Engineer: The target is a helix-turn-helix protein from an unclassified Comamonas, possibly just one domain of it.

Target sequence: MQEKVAEKAAPTEKKTVGTPDRARIKRLVDAAAGKCHGGFRQLADVMEVHPQLISNWRNGLKTPSPEAQADLAQIAGQNALVAGLMAMIEKTDGNRKKRLQSAYRDWSAKAAANLEKMTSV

Starting nanobody, numbered sequentially along the chain: QVQLVESGGGSVQAGGSLRLSCAASGQTNSAIAMGWFRQAPGKEREGVAALAPFIGVTYYADSVKGRFTVSLDNAKNTVYLQMNSLKPEDTALYYCAASDEFSITLTDPKSYNYWGQGTQVTVSA

Structure prediction before any mutation:
């Protein structure tokens, strides 16, 4: 199943339901590596994975799991919990996806309300 | 680098409709979130509607639920805000925003790192 709302240029939308956006993943890996003075090698050391796996993620040959995407986000100074949850939602389809989308929406609304309470005058 | 340009603002009578457009260009394929914010004179900028396109989630401020609809046309890299049943209190400068970083919520302006210049919406009583 493809997201096709407005994209008509190619015969088929390359993305399928559950397939992560390759540009987004590359951006996330690069952001995490940018926080490592030793670049991709240090990133691999920090994550305790083989450097080839970092390269495979960056180039779209393999997709990092939701937990790996959360880890990358944490290293990049971004919100790991949001990254992991969004990665899980992107990976699913059907009714499971709908339930997780609702959970994220509800959680995000509560988090926004809590942030407003915490930002006192 | 992402550039955002809003259009479609204008003046309408209360009860009317407008559709705002936000054309995105540059490195748009890494966006995590896109949203609409507004700022009335003397007020702080507030979140109106937002979406996280790769997970299919939308958010609306309570004040606009049922009246406004946010959508994305991926082929044109354009975000829309359809505004129906407009009220004088909707009068504001409307901004499009985008983020390429993960953050806690879709409604906090501090979570967005790309901004348009704004388009004025004026709703007469």
């Amino acid at each position: 199943m493809q997201e096709k709302v407005a994209e008509k240029a190619a015969p088929t939308e390359k993305k399928t339901v559950g397939t992560p956006d390759r540009a987004r993943i590359k951006r996330l890996v690069d952001a995490a590596a940018g926080k490592c003075h030793g670049g991709f090698r240090q990133l691999a050391d920090v994550m305790e994975v083989h450097p080839q796996l970092i390269s495979n993620w960056r180039n779209g040959l393999k997709t990092p799991s939701p937990e790996a995407q959360a880890d990358l986000a944490q290293i990049a100074g971004q919100n790991a919990l949001v990254a992991g949850l969004m990665a899980m939602i992107e990976k699913t389809d059907g009714n499971r996806k709908k339930r997780l989308q609702s959970a994220y929406r509800d959680w995000s609304a509560k988090a926004a309300a809590n942030l407003e309470k915490m930002t006192s005058v | 680098q992402v550039q955002l340009v809003e259009s479609g603002g204008g003046s309408v009578q209360a009860g009317g409709s407008l559709r705002l457009s936000c054309a995105a260009s540059g490195q748009t394929n890494s966006a995590i979130a896109m949203g609409w914010f507004r700022q009335a004179p003397g007020k702080e900028r507030e979140g109106v509607a937002a979406l996280a396109p790769f997970i299919g989630v939308t958010y609306y401020a309570d004040s606009v639920k049922g009246r406004f609809t946010v959508s994305l046309d991926n082929a044109k890299n354009t975000v829309y805000l359809q505004m129906n049943s407009l009220k004088p209190e909707d009068t504001a400068l409307y901004y499009c925003a985008a983020s390429d970083e993960f953050s806690i919520t879709l409604t906090d302006p501090k979570s967005y790192n790309y901004w348009g210049q704004g388009t004025q919406v004026t709703v007469s009583a």

Analyst: All structures and binding changes here are computational predictions, not observations.

Engineer: The first trial is V to P at position 57, in the binder's CDR2. Is it beneficial, detrimental or neutral?

Analyst: Detrimental, by prediction. V57 rests against the target's Q101 and Y104, while proline yields no reliable bound structure. Its ring may constrain the backbone unfavourably. The starting design remains the reference.

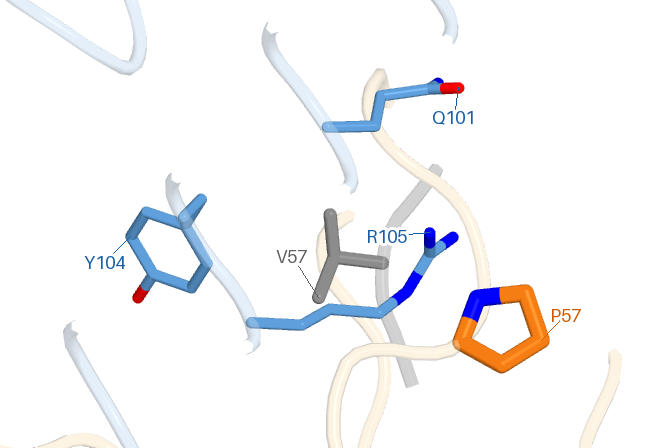
V to P at position 57 near target Q101, Y104 and R105, with the old side chain gray, the new one orange and target residues blue. The close-ups each come from a single predicted structure, whose polar contacts are dashed; the text counts only contacts that most of the models share.

Engineer: How does F to L at position 54, also in CDR2, affect the favourability of binding?

Analyst: Predicted favourability goes down. F54 lies against the target's R24, M86 and E90, and leucine leaves the binder's placement uncertain. A flat ring probably suits the arginine and methionine better.

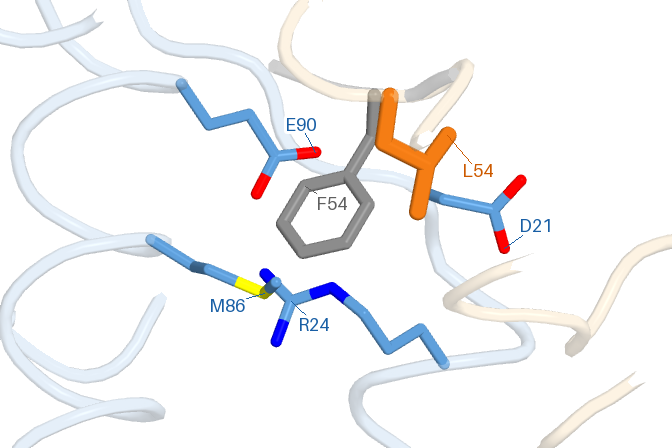
F to L at position 54, with target R24, M86 and E90.

Engineer: Does F to I at position 54 weaken the hold on the target?

Analyst: Yes, the modelled hold is reduced, again without a dependable pose. Isoleucine is hydrophobic too, so greasiness alone seems unable to replace the ring.

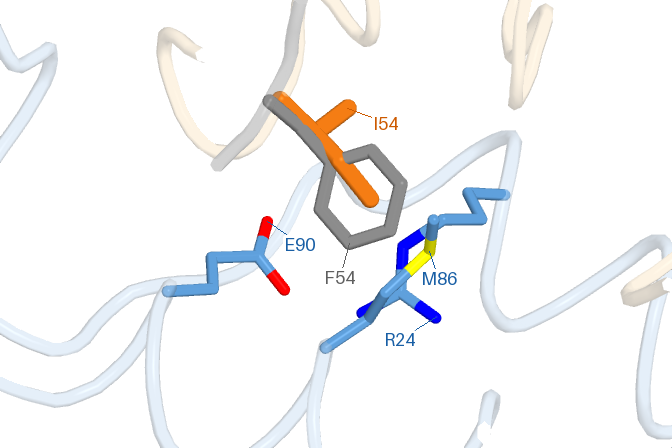
F to I at position 54, with target R24, M86 and E90.

Engineer: With L to P at position 106, in CDR3, how would the binder fare?

Analyst: Likely worse than the reference. L106 leans on the target's Y104, and no convincing complex emerges with proline, which may shorten that reach or distort the loop.

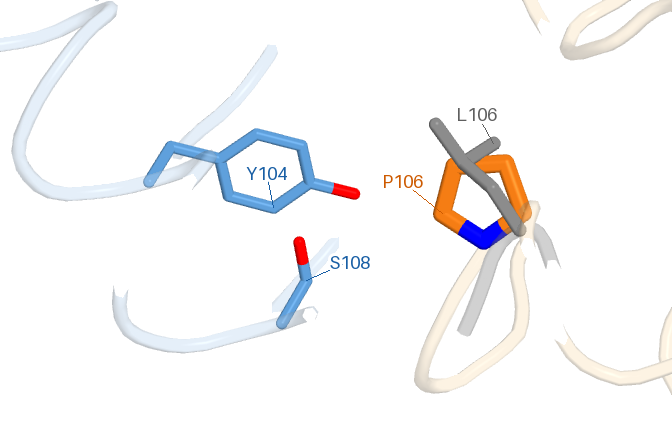
L to P at position 106, with target Y104 and S108.

Engineer: Does F to W at position 102, in CDR3, favour or disfavour binding?

Analyst: Neither, in the prediction. F102 nestles among the target's L28, Q78, V82, A83 and M86, with backbone hydrogen bonds to Q78 and N79. Tryptophan keeps L28, A83 and M86 and adds R24, but gives up the rest. Nearby binder contacts also go, while the backbone of binder I104 bonds to target Y104. These changes may cancel, and phenylalanine stays.

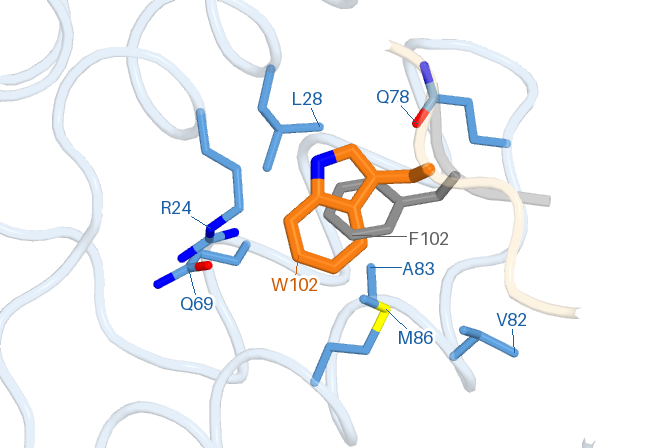
F to W at position 102, with target R24, L28, Q78, V82, A83 and M86.

Engineer: How would you label E to D at position 101, next door in CDR3?

Analyst: Computed to be detrimental. E101 touches the target's Q78, whereas aspartate gives no trustworthy pose. The charge is unchanged, so the shorter reach may be responsible.

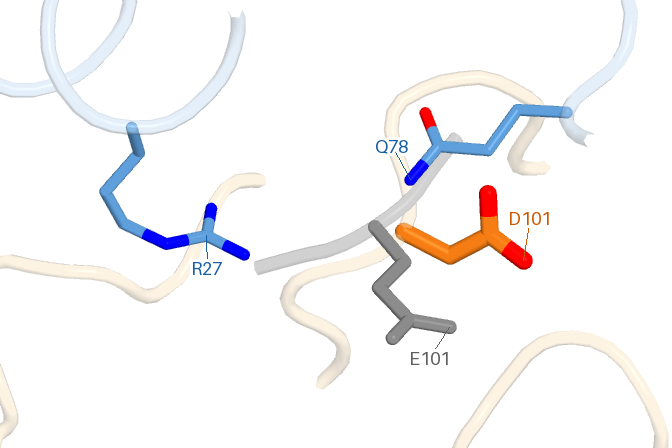
E to D at position 101, with target R27 and Q78.

Engineer: What does V to A at position 57 do to the favourability of binding?

Analyst: It drops sharply in the prediction, and the binder finds no clear placement. Alanine's methyl group probably cannot cover the target's Q101 and Y104 as valine does.

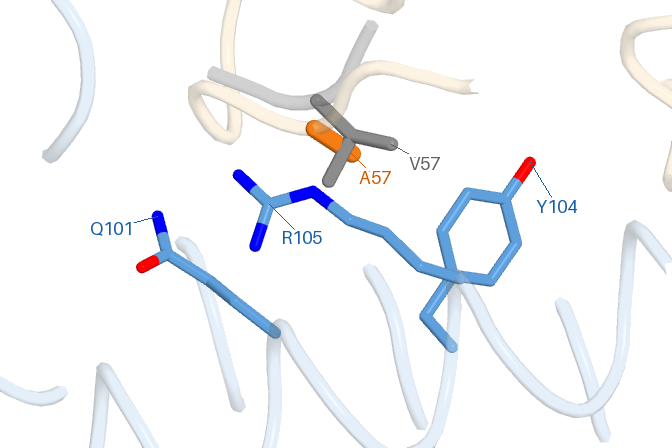
V to A at position 57, with target Q101, Y104 and R105.

Engineer: Does D to Y at position 100, in CDR3, loosen the hold?

Analyst: No, the predicted hold becomes firmer. D100 forms a salt bridge with the target's R27, and tyrosine lies against that arginine instead, plausibly offering it a broad surface at less cost in shed water. Binder T105 gains hydrogen bonds to target S108, and binder S30 moves from target R27 to R24. This design becomes the reference.

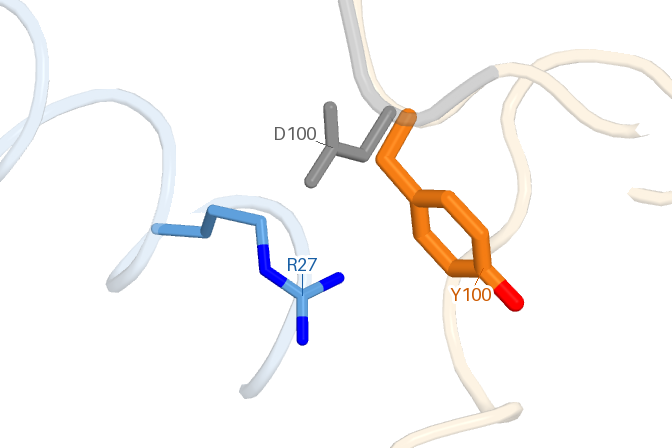
D to Y at position 100, with target R27.

Engineer: With Y100 in place, how would F to L at position 54 fare?

Analyst: Likely worse than the reference. Leucine now meets the same target residues as phenylalanine, R24, M86 and E90, so the contacts alone do not explain it. It may cover them less fully.

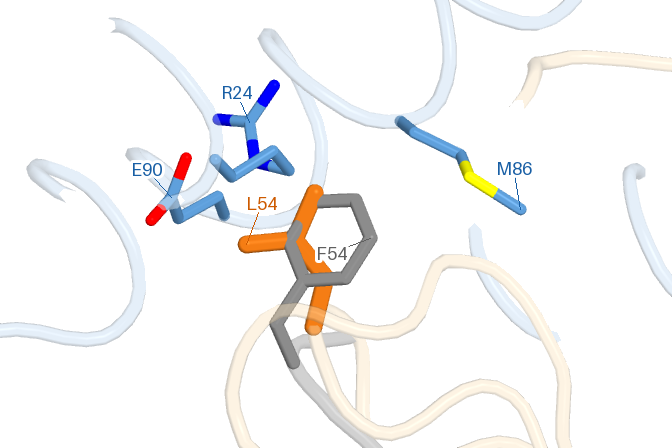
F to L at position 54 in the Y100 design, with target R24, M86 and E90.

Engineer: Does A to Q at position 52, in CDR2, favour binding?

Analyst: It is predicted to disfavour it. A52 only grazes the target's M86. Glutamine presses against M86 and Y104 and hydrogen-bonds to the latter, and binder I104 gains a backbone bond to target S108. However, binder L106 loses target Y104, and binder T105 loses a bond to S108. The larger side chain may crowd CDR3.

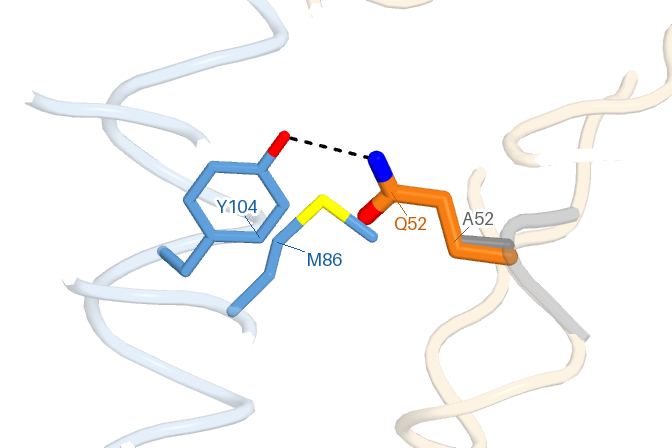
A to Q at position 52, with target M86 and Y104.

Engineer: Which label fits S to H at position 30, in CDR1?

Analyst: Neutral, as modelled. Both residues hydrogen-bond to the target's D21. Histidine trades serine's contact with target A23 and R24 for a backbone bond to R27, apparently an even exchange. Serine stays.

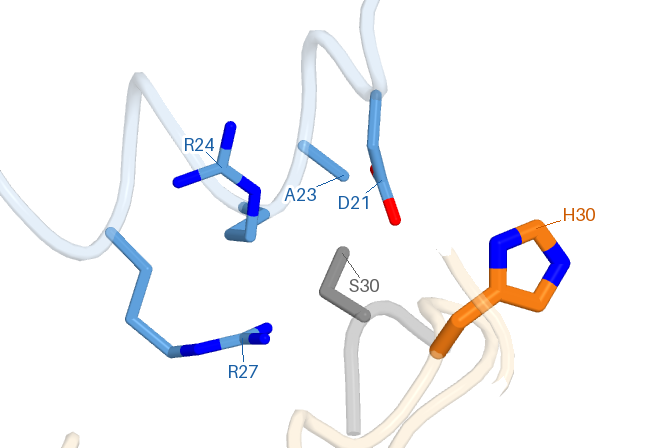
S to H at position 30, with target D21, A23, R24 and R27.

Engineer: How does favourability respond to Y to E at position 100?

Analyst: Computed favourability falls steeply. Glutamate keeps contact with the target's R27 and restores a salt bridge, and binder Q27 and S30 also engage that arginine. But the binder shifts, and its I104 leaves target L115. Both acids trail tyrosine, suggesting that a ring matters more here than an opposite charge.

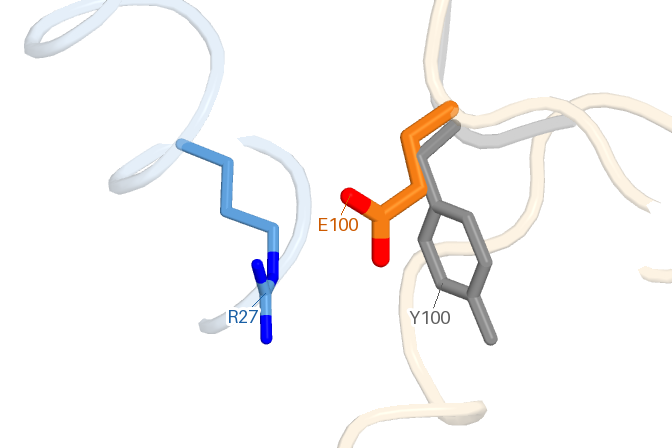
Y to E at position 100, with target R27.

Engineer: Does I to P at position 104, in the binder's CDR3, reduce the hold?

Analyst: No, the hold is expected to tighten. Isoleucine touches the target's W107, A111 and L115. Proline keeps L115, drops A111 and meets W107 through a backbone hydrogen bond. A compact residue may let the main chain approach more closely. The reference now carries Y100 and P104.

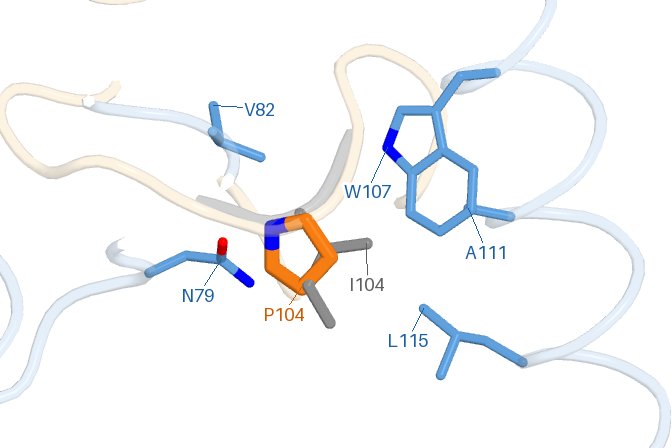
I to P at position 104, with target W107, A111 and L115.

Engineer: How would the binder do with P to F at position 104?

Analyst: Likely worse than the reference. Phenylalanine still reaches the target's L115, but the backbone bond to W107 disappears, as do binder T105's bonds to target S108. Its bulk may push the loop away.

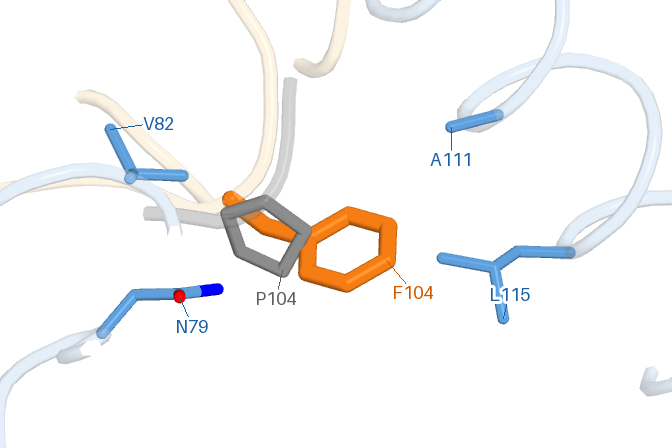
P to F at position 104, with target V82, A111 and L115.

Engineer: Is binding favoured or disfavoured by V to S at position 57?

Analyst: Strongly disfavoured, in the prediction. Valine here contacts the target's Q101, Y104 and R105, and serine gives no credible complex. Like the proline and alanine results, this suggests a need for valine's branched, nonpolar shape.

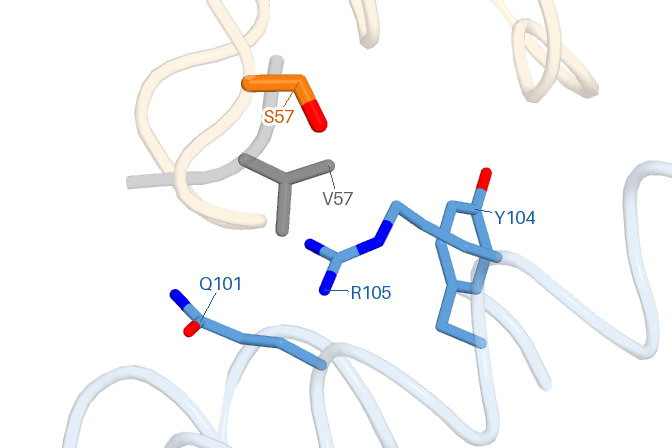
V to S at position 57, with target Q101, Y104 and R105.

Engineer: Is I to M at position 55, in CDR2, beneficial, detrimental or neutral?

Analyst: Predicted to be highly detrimental. Both residues contact the target's M86, I89 and Y104 and bond to Q101 through the backbone. Methionine swaps target E90 for L85, and binder P104 gains packing against target W107, while binder N29 and S30 lose target R27 and R24, respectively. Those changes hardly explain so large a drop, though a flexible chain may fit less snugly.

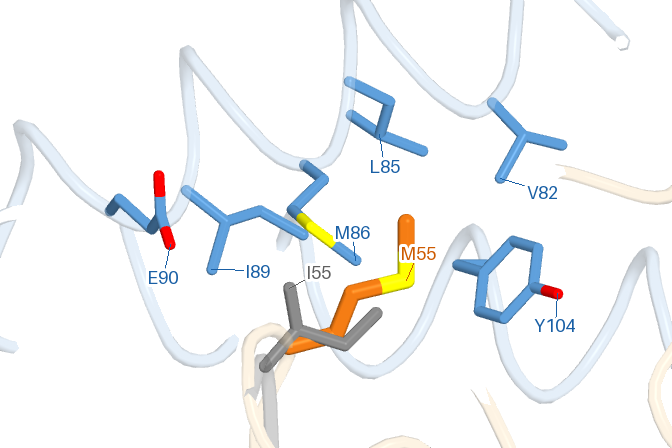
I to M at position 55, with target L85, M86, I89, E90 and Y104.

Engineer: What happens to favourability with P to G at position 104?

Analyst: It goes up in the model. Glycine gives up proline's contacts with the target's W107 and L115, and its backbone bonds to target Y104 instead. The pose shifts: binder S103 gains a backbone bond to target N79, and framework E44 reaches target T119. Binder T105 picks up target W107 but loses A112 and its bonds to S108. Removing the side chain probably lets the loop settle differently. This becomes the reference.

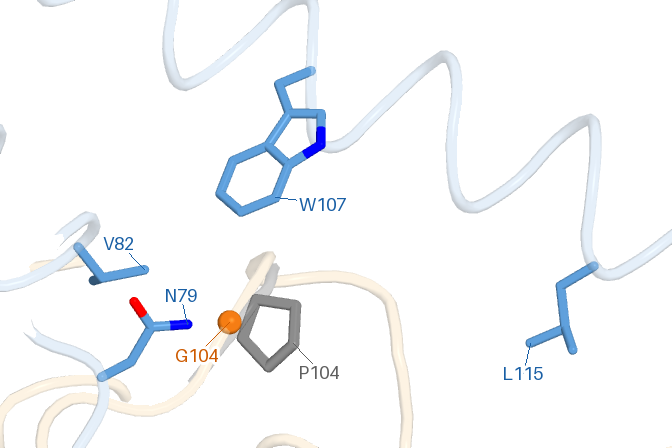
P to G at position 104, with target N79, W107 and L115.

Engineer: Which design is best overall?

Analyst: That one, with two mutations from the start: D to Y at position 100 and I to G at position 104. Its predicted binding is far better, and its interface is modelled with confidence.

Final sequence: QVQLVESGGGSVQAGGSLRLSCAASGQTNSAIAMGWFRQAPGKEREGVAALAPFIGVTYYADSVKGRFTVSLDNAKNTVYLQMNSLKPEDTALYYCAASYEFSGTLTDPKSYNYWGQGTQVTVSA

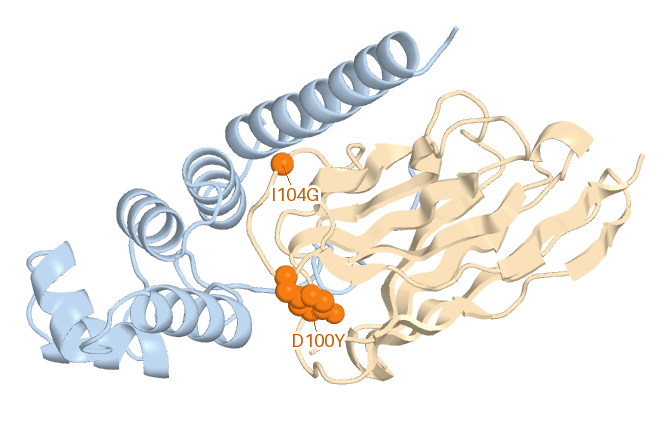
The final complex, with the target pale blue, the binder pale orange and the changed side chains as orange spheres.

Engineer: What does this target want from a binder?

Analyst: The predictions favour nonpolar coverage around the target's M86 and Y104. In the binder's CDR2, that means aromatic F54, branched I55 and V57, and a small A52. In CDR3, they favour an aromatic at 102 beside target L28, A83 and M86, tyrosine at 100 against target R27, and keeping E101 and L106. Binder position 104 does best with a compact residue, especially glycine, whose backbone bonds to the target.

They argue against acids at binder position 100, bulk at 52 or 104, methionine at 55, smaller side chains at 54, 57 or 101, and proline at 57 or 106. An added salt bridge or hydrogen bond can still accompany weaker predicted binding when the neighbouring contacts suffer.